Scientist: The target is a bifunctional nuclease family protein from Armatimonadota, possibly just one domain of it.

Target sequence: MDRERDEFEPDDEREEEGSQLPEDLETPPPFFPTDIGREGFAGTPVAVRVEGVYSTEEAGTIHRFVQLEDDSGRVLPISIGPYEAMAIHIALENSSVSRPLTHDLMKTLLDRVDVELDRVVIDDLWNSTYYAKLYIRKGAEEIEVDCRPSDAIALALRTGSGIFVLDSILESYNEGE

Starting binder: SKDEREAIAIAREIAEAGKSTEEQMQQLKDYMKKFKKGSPQYKFLRMLLLMLKHGRFSFKYLLLNIRPYQ

Structure prediction before any mutation:
Amino acid sequence: MDRERDEFEPDDEREEEGSQLPEDLETPPPFFPTDIGREGFAGTPVAVRVEGVYSTEEAGTIHRFVQLEDDSGRVLPISIGPYEAMAIHIALENSSVSRPLTHDLMKTLLDRVDVELDRVVIDDLWNSTYYAKLYIRKGAEEIEVDCRPSDAIALALRTGSGIFVLDSILESYNEGE
Amino acid sequence: SKDEREAIAIAREIAEAGKSTEEQMQQLKDYMKKFKKGSPQYKFLRMLLLMLKHGRFSFKYLLLNIRPYQ
Repeated sequence: MDRERDEFEPDDEREEEGSQLPEDLETPPPFFPTDIGREGFAGTPVAVRVEGVYSTEEAGTIHRFVQLEDDSGRVLPISIGPYEAMAIHIALENSSVSRPLTHDLMKTLLDRVDVELDRVVIDDLWNSTYYAKLYIRKGAEEIEVDCRPSDAIALALRTGSGIFVLDSILESYNEGE
Repeated sequence: SKDEREAIAIAREIAEAGKSTEEQMQQLKDYMKKFKKGSPQYKFLRMLLLMLKHGRFSFKYLLLNIRPYQ
């Protein structure tokens, strides 16, 4: 899985590029977020919590997002789909459901193979889409899995794992305020 | 919550005034000054201000239609 949030595909075959760079880079060309230039995102992961889930409507289309917040009050809204919004909402409200959701199954699978979700990190912004990684611990081994932020958050809420965002991402979004 | 509903009502009032996006952002900033930093109202209004600043949604509809999920 690559860094495309809504273009979720376990394979990065459709990473598009403009020919704006002098070189014809391999696909996907590195997107260059307007906020941080061409170096990509780096920095210290900062712990965040889910402040809430919201919906809004634009021209008949319902948009949903999850609001993340750090201890200093910096925020980051992440666009999410209807199923992910429901999964996150159910976890926040600690609601019972009659059938396990997909993210409940994911937690069960981790438990059954005796591994731990150590943390999730939102660590990139590409083509207006945020990306995350799951850090899974099996014994002394750590395994990184690329993941949509929505799924990472929904899973982390069920496992009780920490949710993090790179400081540079939070700073970029909150700049000027 | 009651505080959150207050902030939503402020956002709706700003939207219904029919002002430009720049004026709406200034009104959000002015309302934010009336609340403590960290209060639910301040946080909600600040969320909207940043979303408008970053062009996440059409300004006409964001302030009118934003609500907590469920």

Colleague: All structures and mutation effects here are inferred by computation, not measured.

Scientist: The first step is K29R, in the binder's second helix, where the lysine has no lasting target contact. Is it predicted to harm or help the complex?

Colleague: Help, so it enters the parent sequence. R29 forms a salt bridge with target E177, and binder L49 and K53 also settle against that residue. Arginine's longer reach probably brings the acid within range.

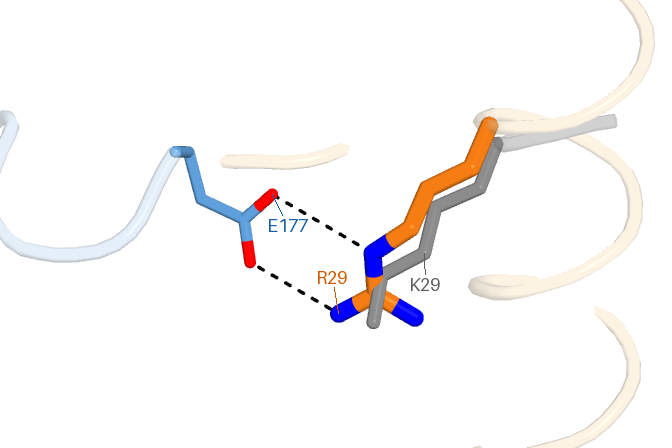
K29R beside target E177, with the old side chain gray, the new one orange and target residues blue. These views use one predicted model apiece and draw its polar contacts as dashes; the text counts only contacts that most of the models share.

Scientist: Next is L49K in the third helix, replacing a leucine that rests against target E177. Is predicted binding worse or better?

Colleague: Far worse. K49 gains a salt bridge to E177, but binder K53 loses its own. The lysines may compete for one acid, though that hardly explains so large a drop.

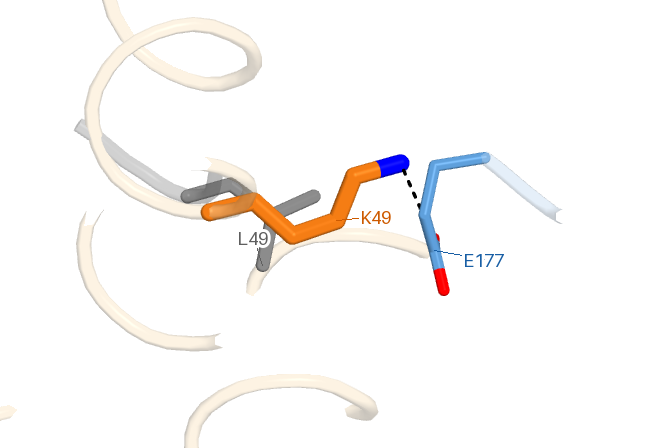
L49K with target E177.

Scientist: R56A trims a binder loop arginine that has no stable target contact in the parent sequence. Is it a predicted improvement?

Colleague: No, roughly equal, so it is not kept. Alanine makes no steady contact either, suggesting that the arginine contributes little.

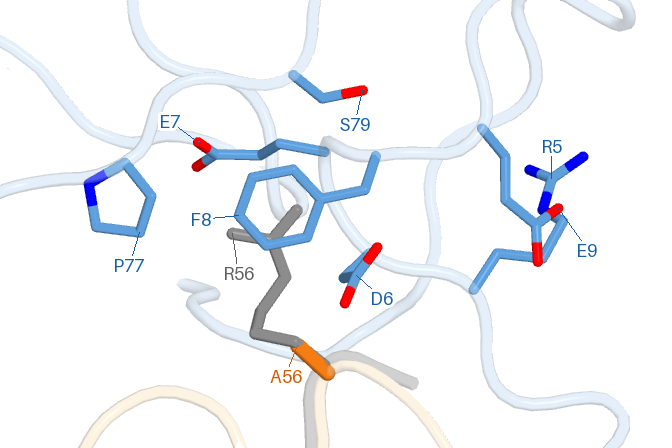
R56A near target P77, S79 and the R5 to E9 stretch.

Scientist: In the third helix, K53 lies against target E177, forms a salt bridge with it and hydrogen-bonds to the E175 backbone. Statement: K53Y would impair recognition. True?

Colleague: True, predicted recognition suffers badly. Tyrosine leans on target G176 and E177 but makes neither polar bond. This acidic tail apparently favors a positive charge over ring packing.

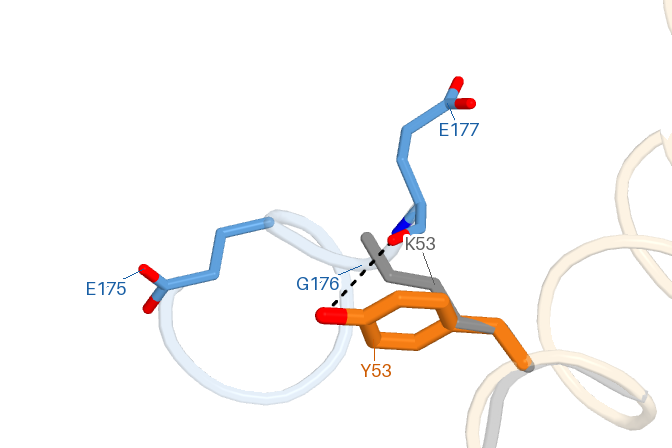
K53Y with target E175, G176 and E177.

Scientist: I66L changes a binder loop residue that sits against target F65. Harmful or helpful in the model?

Colleague: Neither; it is roughly neutral, and I66 stays. Leucine also meets F65, so either branched hydrophobic side chain seems to suit that ring.

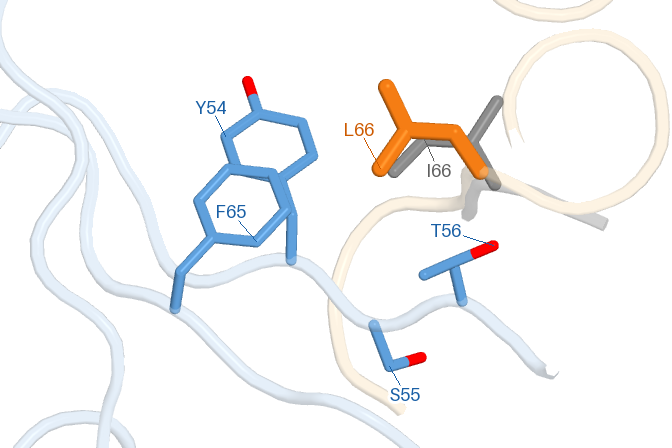
I66L with target Y54, S55, T56 and F65.

Scientist: Now M51S/K53L/R56E. Binder M51, in the third helix, contacts target F65, K53 holds E175 and E177, and R56 has no steady partner. Is binding expected to be worse or better?

Colleague: Much worse. S51 only grazes target Y173, L53 rests on G176, and E56 hydrogen-bonds to Y173. The salt bridges from binder positions 29 and 53 disappear. Lost charge pairing and hydrophobic cover are plausible causes, but the mutations cannot be judged separately.

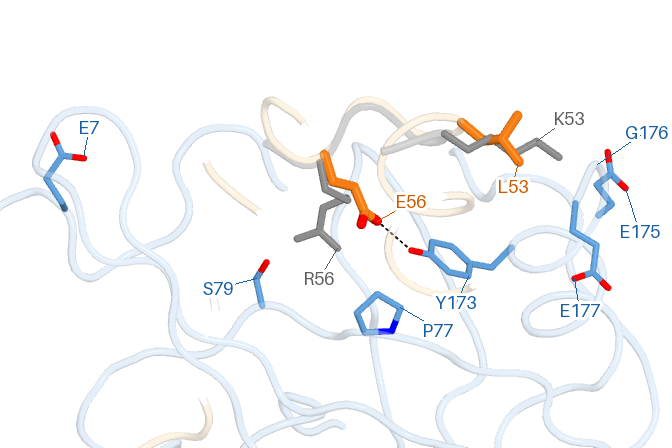
R56E and K53L with target P77, Y173 and E175 to E177.

Scientist: Binder H54, also in the third helix, lies against target Y173 and hydrogen-bonds to its backbone. Does H54K improve on the parent sequence?

Colleague: No, it is a large predicted setback. The binder adopts a different pose, with K54 against target V75. Histidine's compact, polar ring may fix the helix in place as a flexible lysine cannot.

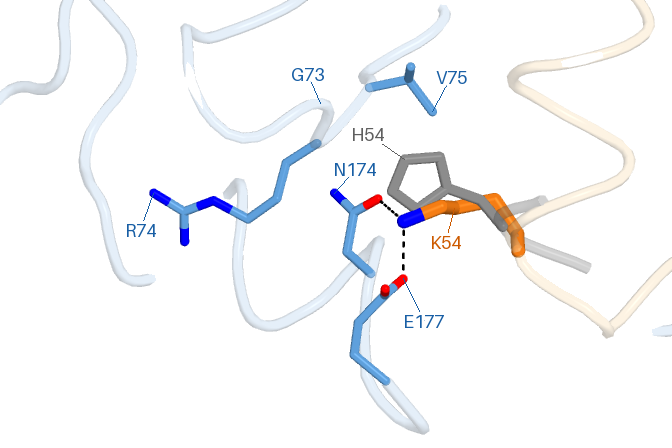
H54K with target R74, V75, N174 and E177, the old binder overlaid on the new pose.

Scientist: On the same helix, R46 hydrogen-bonds to target N174 and the G73 backbone. Would R46T impair recognition?

Colleague: Yes, severely, by prediction. Threonine only brushes target V75, and both bonds vanish. It is probably too short to span sites that arginine reaches together.

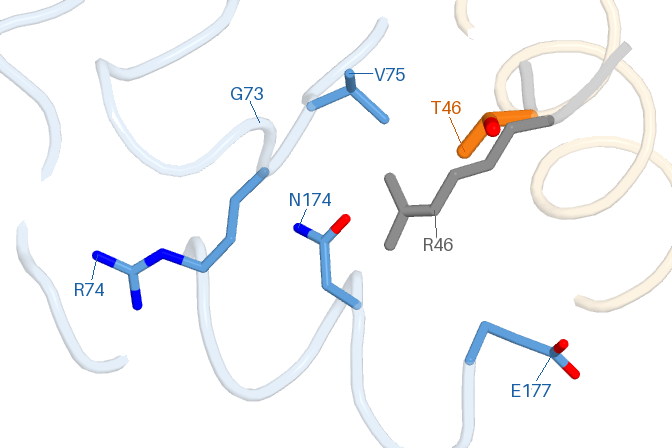
R46T with target G73, V75, N174 and E177.

Scientist: Consider K53E/H54F/R67Q. Binder K53 and H54 hold target E175, E177 and Y173, while R67, in the binder's loop, bonds backbone to backbone with target S55. Is the predicted effect harmful or helpful?

Colleague: Very harmful, and no reliable placement emerges. Glutamate could repel the acidic tail, and phenylalanine lacks histidine's hydrogen-bonding nitrogens, but no single mutation can be blamed.

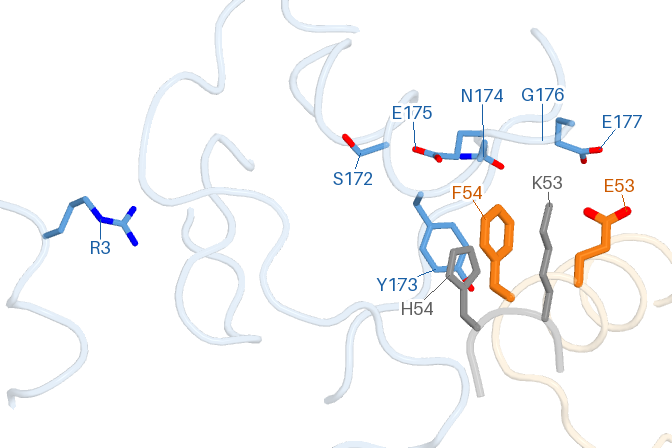
H54F and K53E with target S172 through E177.

Scientist: L50F swaps a third-helix leucine nestled against target Y173, N174 and E177. Is modelled binding worse or better?

Colleague: Far worse, with the binder's position left uncertain. There are no dependable contacts to interpret, but a rigid, larger ring may not fit leucine's space.

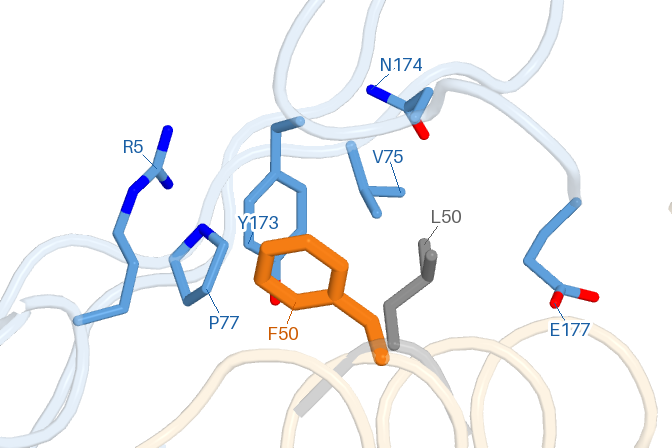
L50F overlaid on the earlier pose, with target V75, P77, Y173, N174 and E177.

Scientist: K53E/H54F/Y69F pairs those two helix mutations with a change to a loop tyrosine. Binder Y69 touches target V53, Y54, R64, A85, M86 and H89, and bonds to V53 through its backbone. Is this a predicted improvement?

Colleague: No, a big step backward, again without a trustworthy pose. The shared K53E/H54F pair is the likely cause, leaving the value of the tyrosine's hydroxyl unknown.

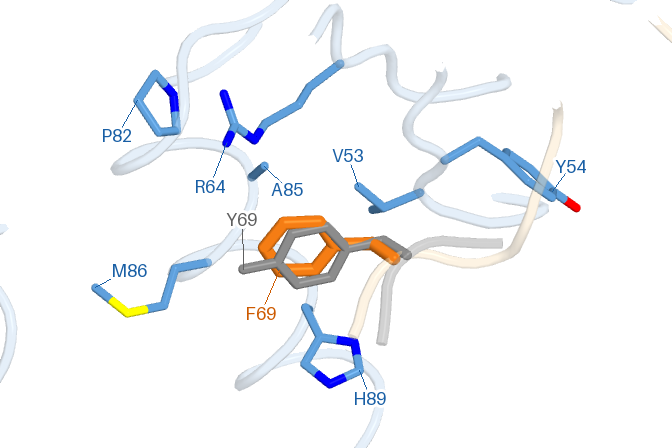
Y69F with target V53, Y54, R64, A85, M86 and H89.

Scientist: Binder L49 touches target E177, L50 touches Y173, N174 and E177, and I66 touches F65. Statement: L49K/L50R/I66Q would impair recognition. True?

Colleague: True, the predicted loss is large, and the model cannot place the binder with confidence. All three mutations replace hydrophobic packing with charged or polar groups. L49K already fares badly alone, so the others' share is unclear.

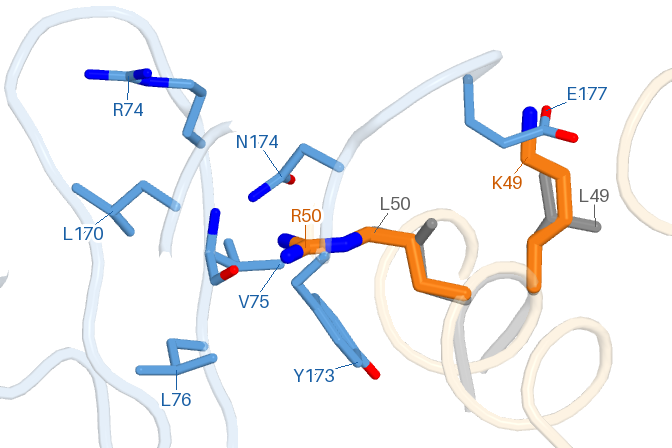
L50R and L49K overlaid on the earlier pose, with target V75, Y173, N174 and E177.

Scientist: L49F puts an aromatic ring where the binder's leucine meets target E177. Is that expected to harm or help?

Colleague: Harm, greatly. F49 still touches E177, but binder R29 loses its salt bridge there and L50 loses its contact. Lysine also disrupts a neighbor's salt bridge, so leucine may support the arrangement around this acid.

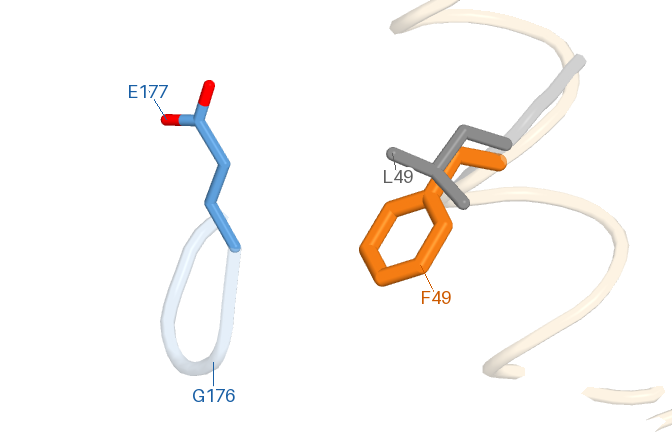
L49F with target G176 and E177.

Scientist: R56L/Y61E/L62A changes the binder's loop. R56 lacks a steady contact, Y61 rests on target E58, and L62 on target T56. Is predicted binding worse or better?

Colleague: Better, and all three join the parent sequence. L56 packs against target Y173. E61 lies along target E57 and E58 and hydrogen-bonds to the A59 backbone, while A62 touches E58 and bonds to T56 through its own backbone. Added hydrophobic contact and a closer-fitting loop may explain the gain, though no mutation earns individual credit.

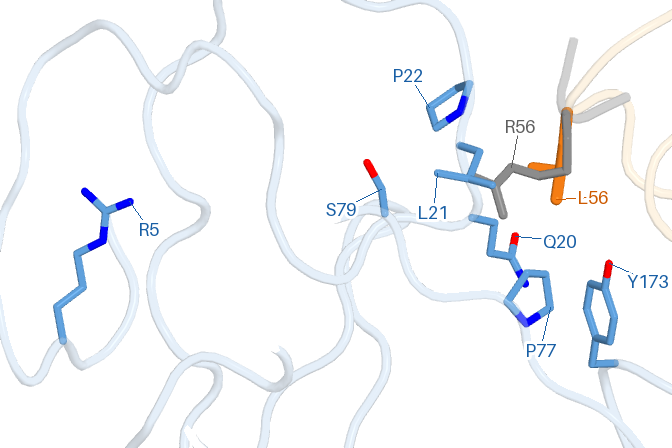
R56L with target P77, S79 and Y173.

Scientist: Take R29E/L56F/F57P. Binder R29 pairs with target E177, L56 touches Y173, and F57, in the loop, lies against T56, H63 and F65. Does the model favor this over the parent sequence?

Colleague: No, it is far worse. E29 and P57 have no lasting target contacts, and F56 meets target F31 and F32 instead. Charge reversal and lost aromatic packing could both contribute.

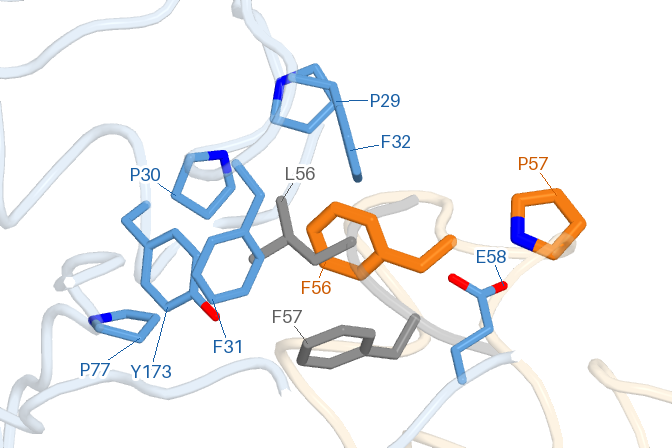
L56F and F57P with target F31, F32, E58, P77 and Y173.

Scientist: Which design comes out best overall?

Colleague: The one carrying K29R/R56L/Y61E/L62A. It is predicted to be far better than the start, with a confidently modelled interface.

Final binder: SKDEREAIAIAREIAEAGKSTEEQMQQLRDYMKKFKKGSPQYKFLRMLLLMLKHGLFSFKEALLNIRPYQ

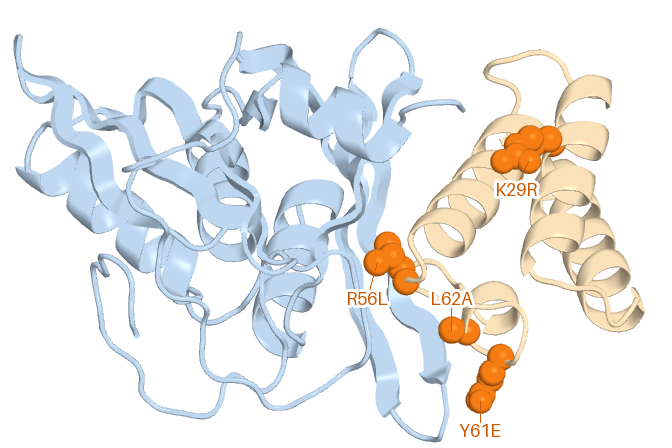
The final complex, with the target pale blue, the binder pale orange and side chains that differ from the start as orange spheres.

Scientist: What does this target want from a binder?

Colleague: The predictions favor a close fit around its acidic tail, Y173 to E177. On the binder, that means arginine at 29 and lysine at 53 for salt bridges, a long hydrogen-bonding arginine at 46, histidine at 54, and leucines at 49 and 50.

Along the target's strands, the best model uses hydrophobic binder residues M47, M51, F57 and I66 to cover target F65, with leucine equally acceptable at 66. Binder R67 and Y69 supply backbone hydrogen bonds, and Y69 reaches a target helix, although most of these strand contacts are not tested singly. Binder L56, E61 and A62 are favored as a set.

The predictions argue against phenylalanine at binder positions 49 and 50, lysine at 49 or 54, shortening R46, and removing the positive charge at 53. A new salt bridge is not necessarily a gain when it displaces an existing one.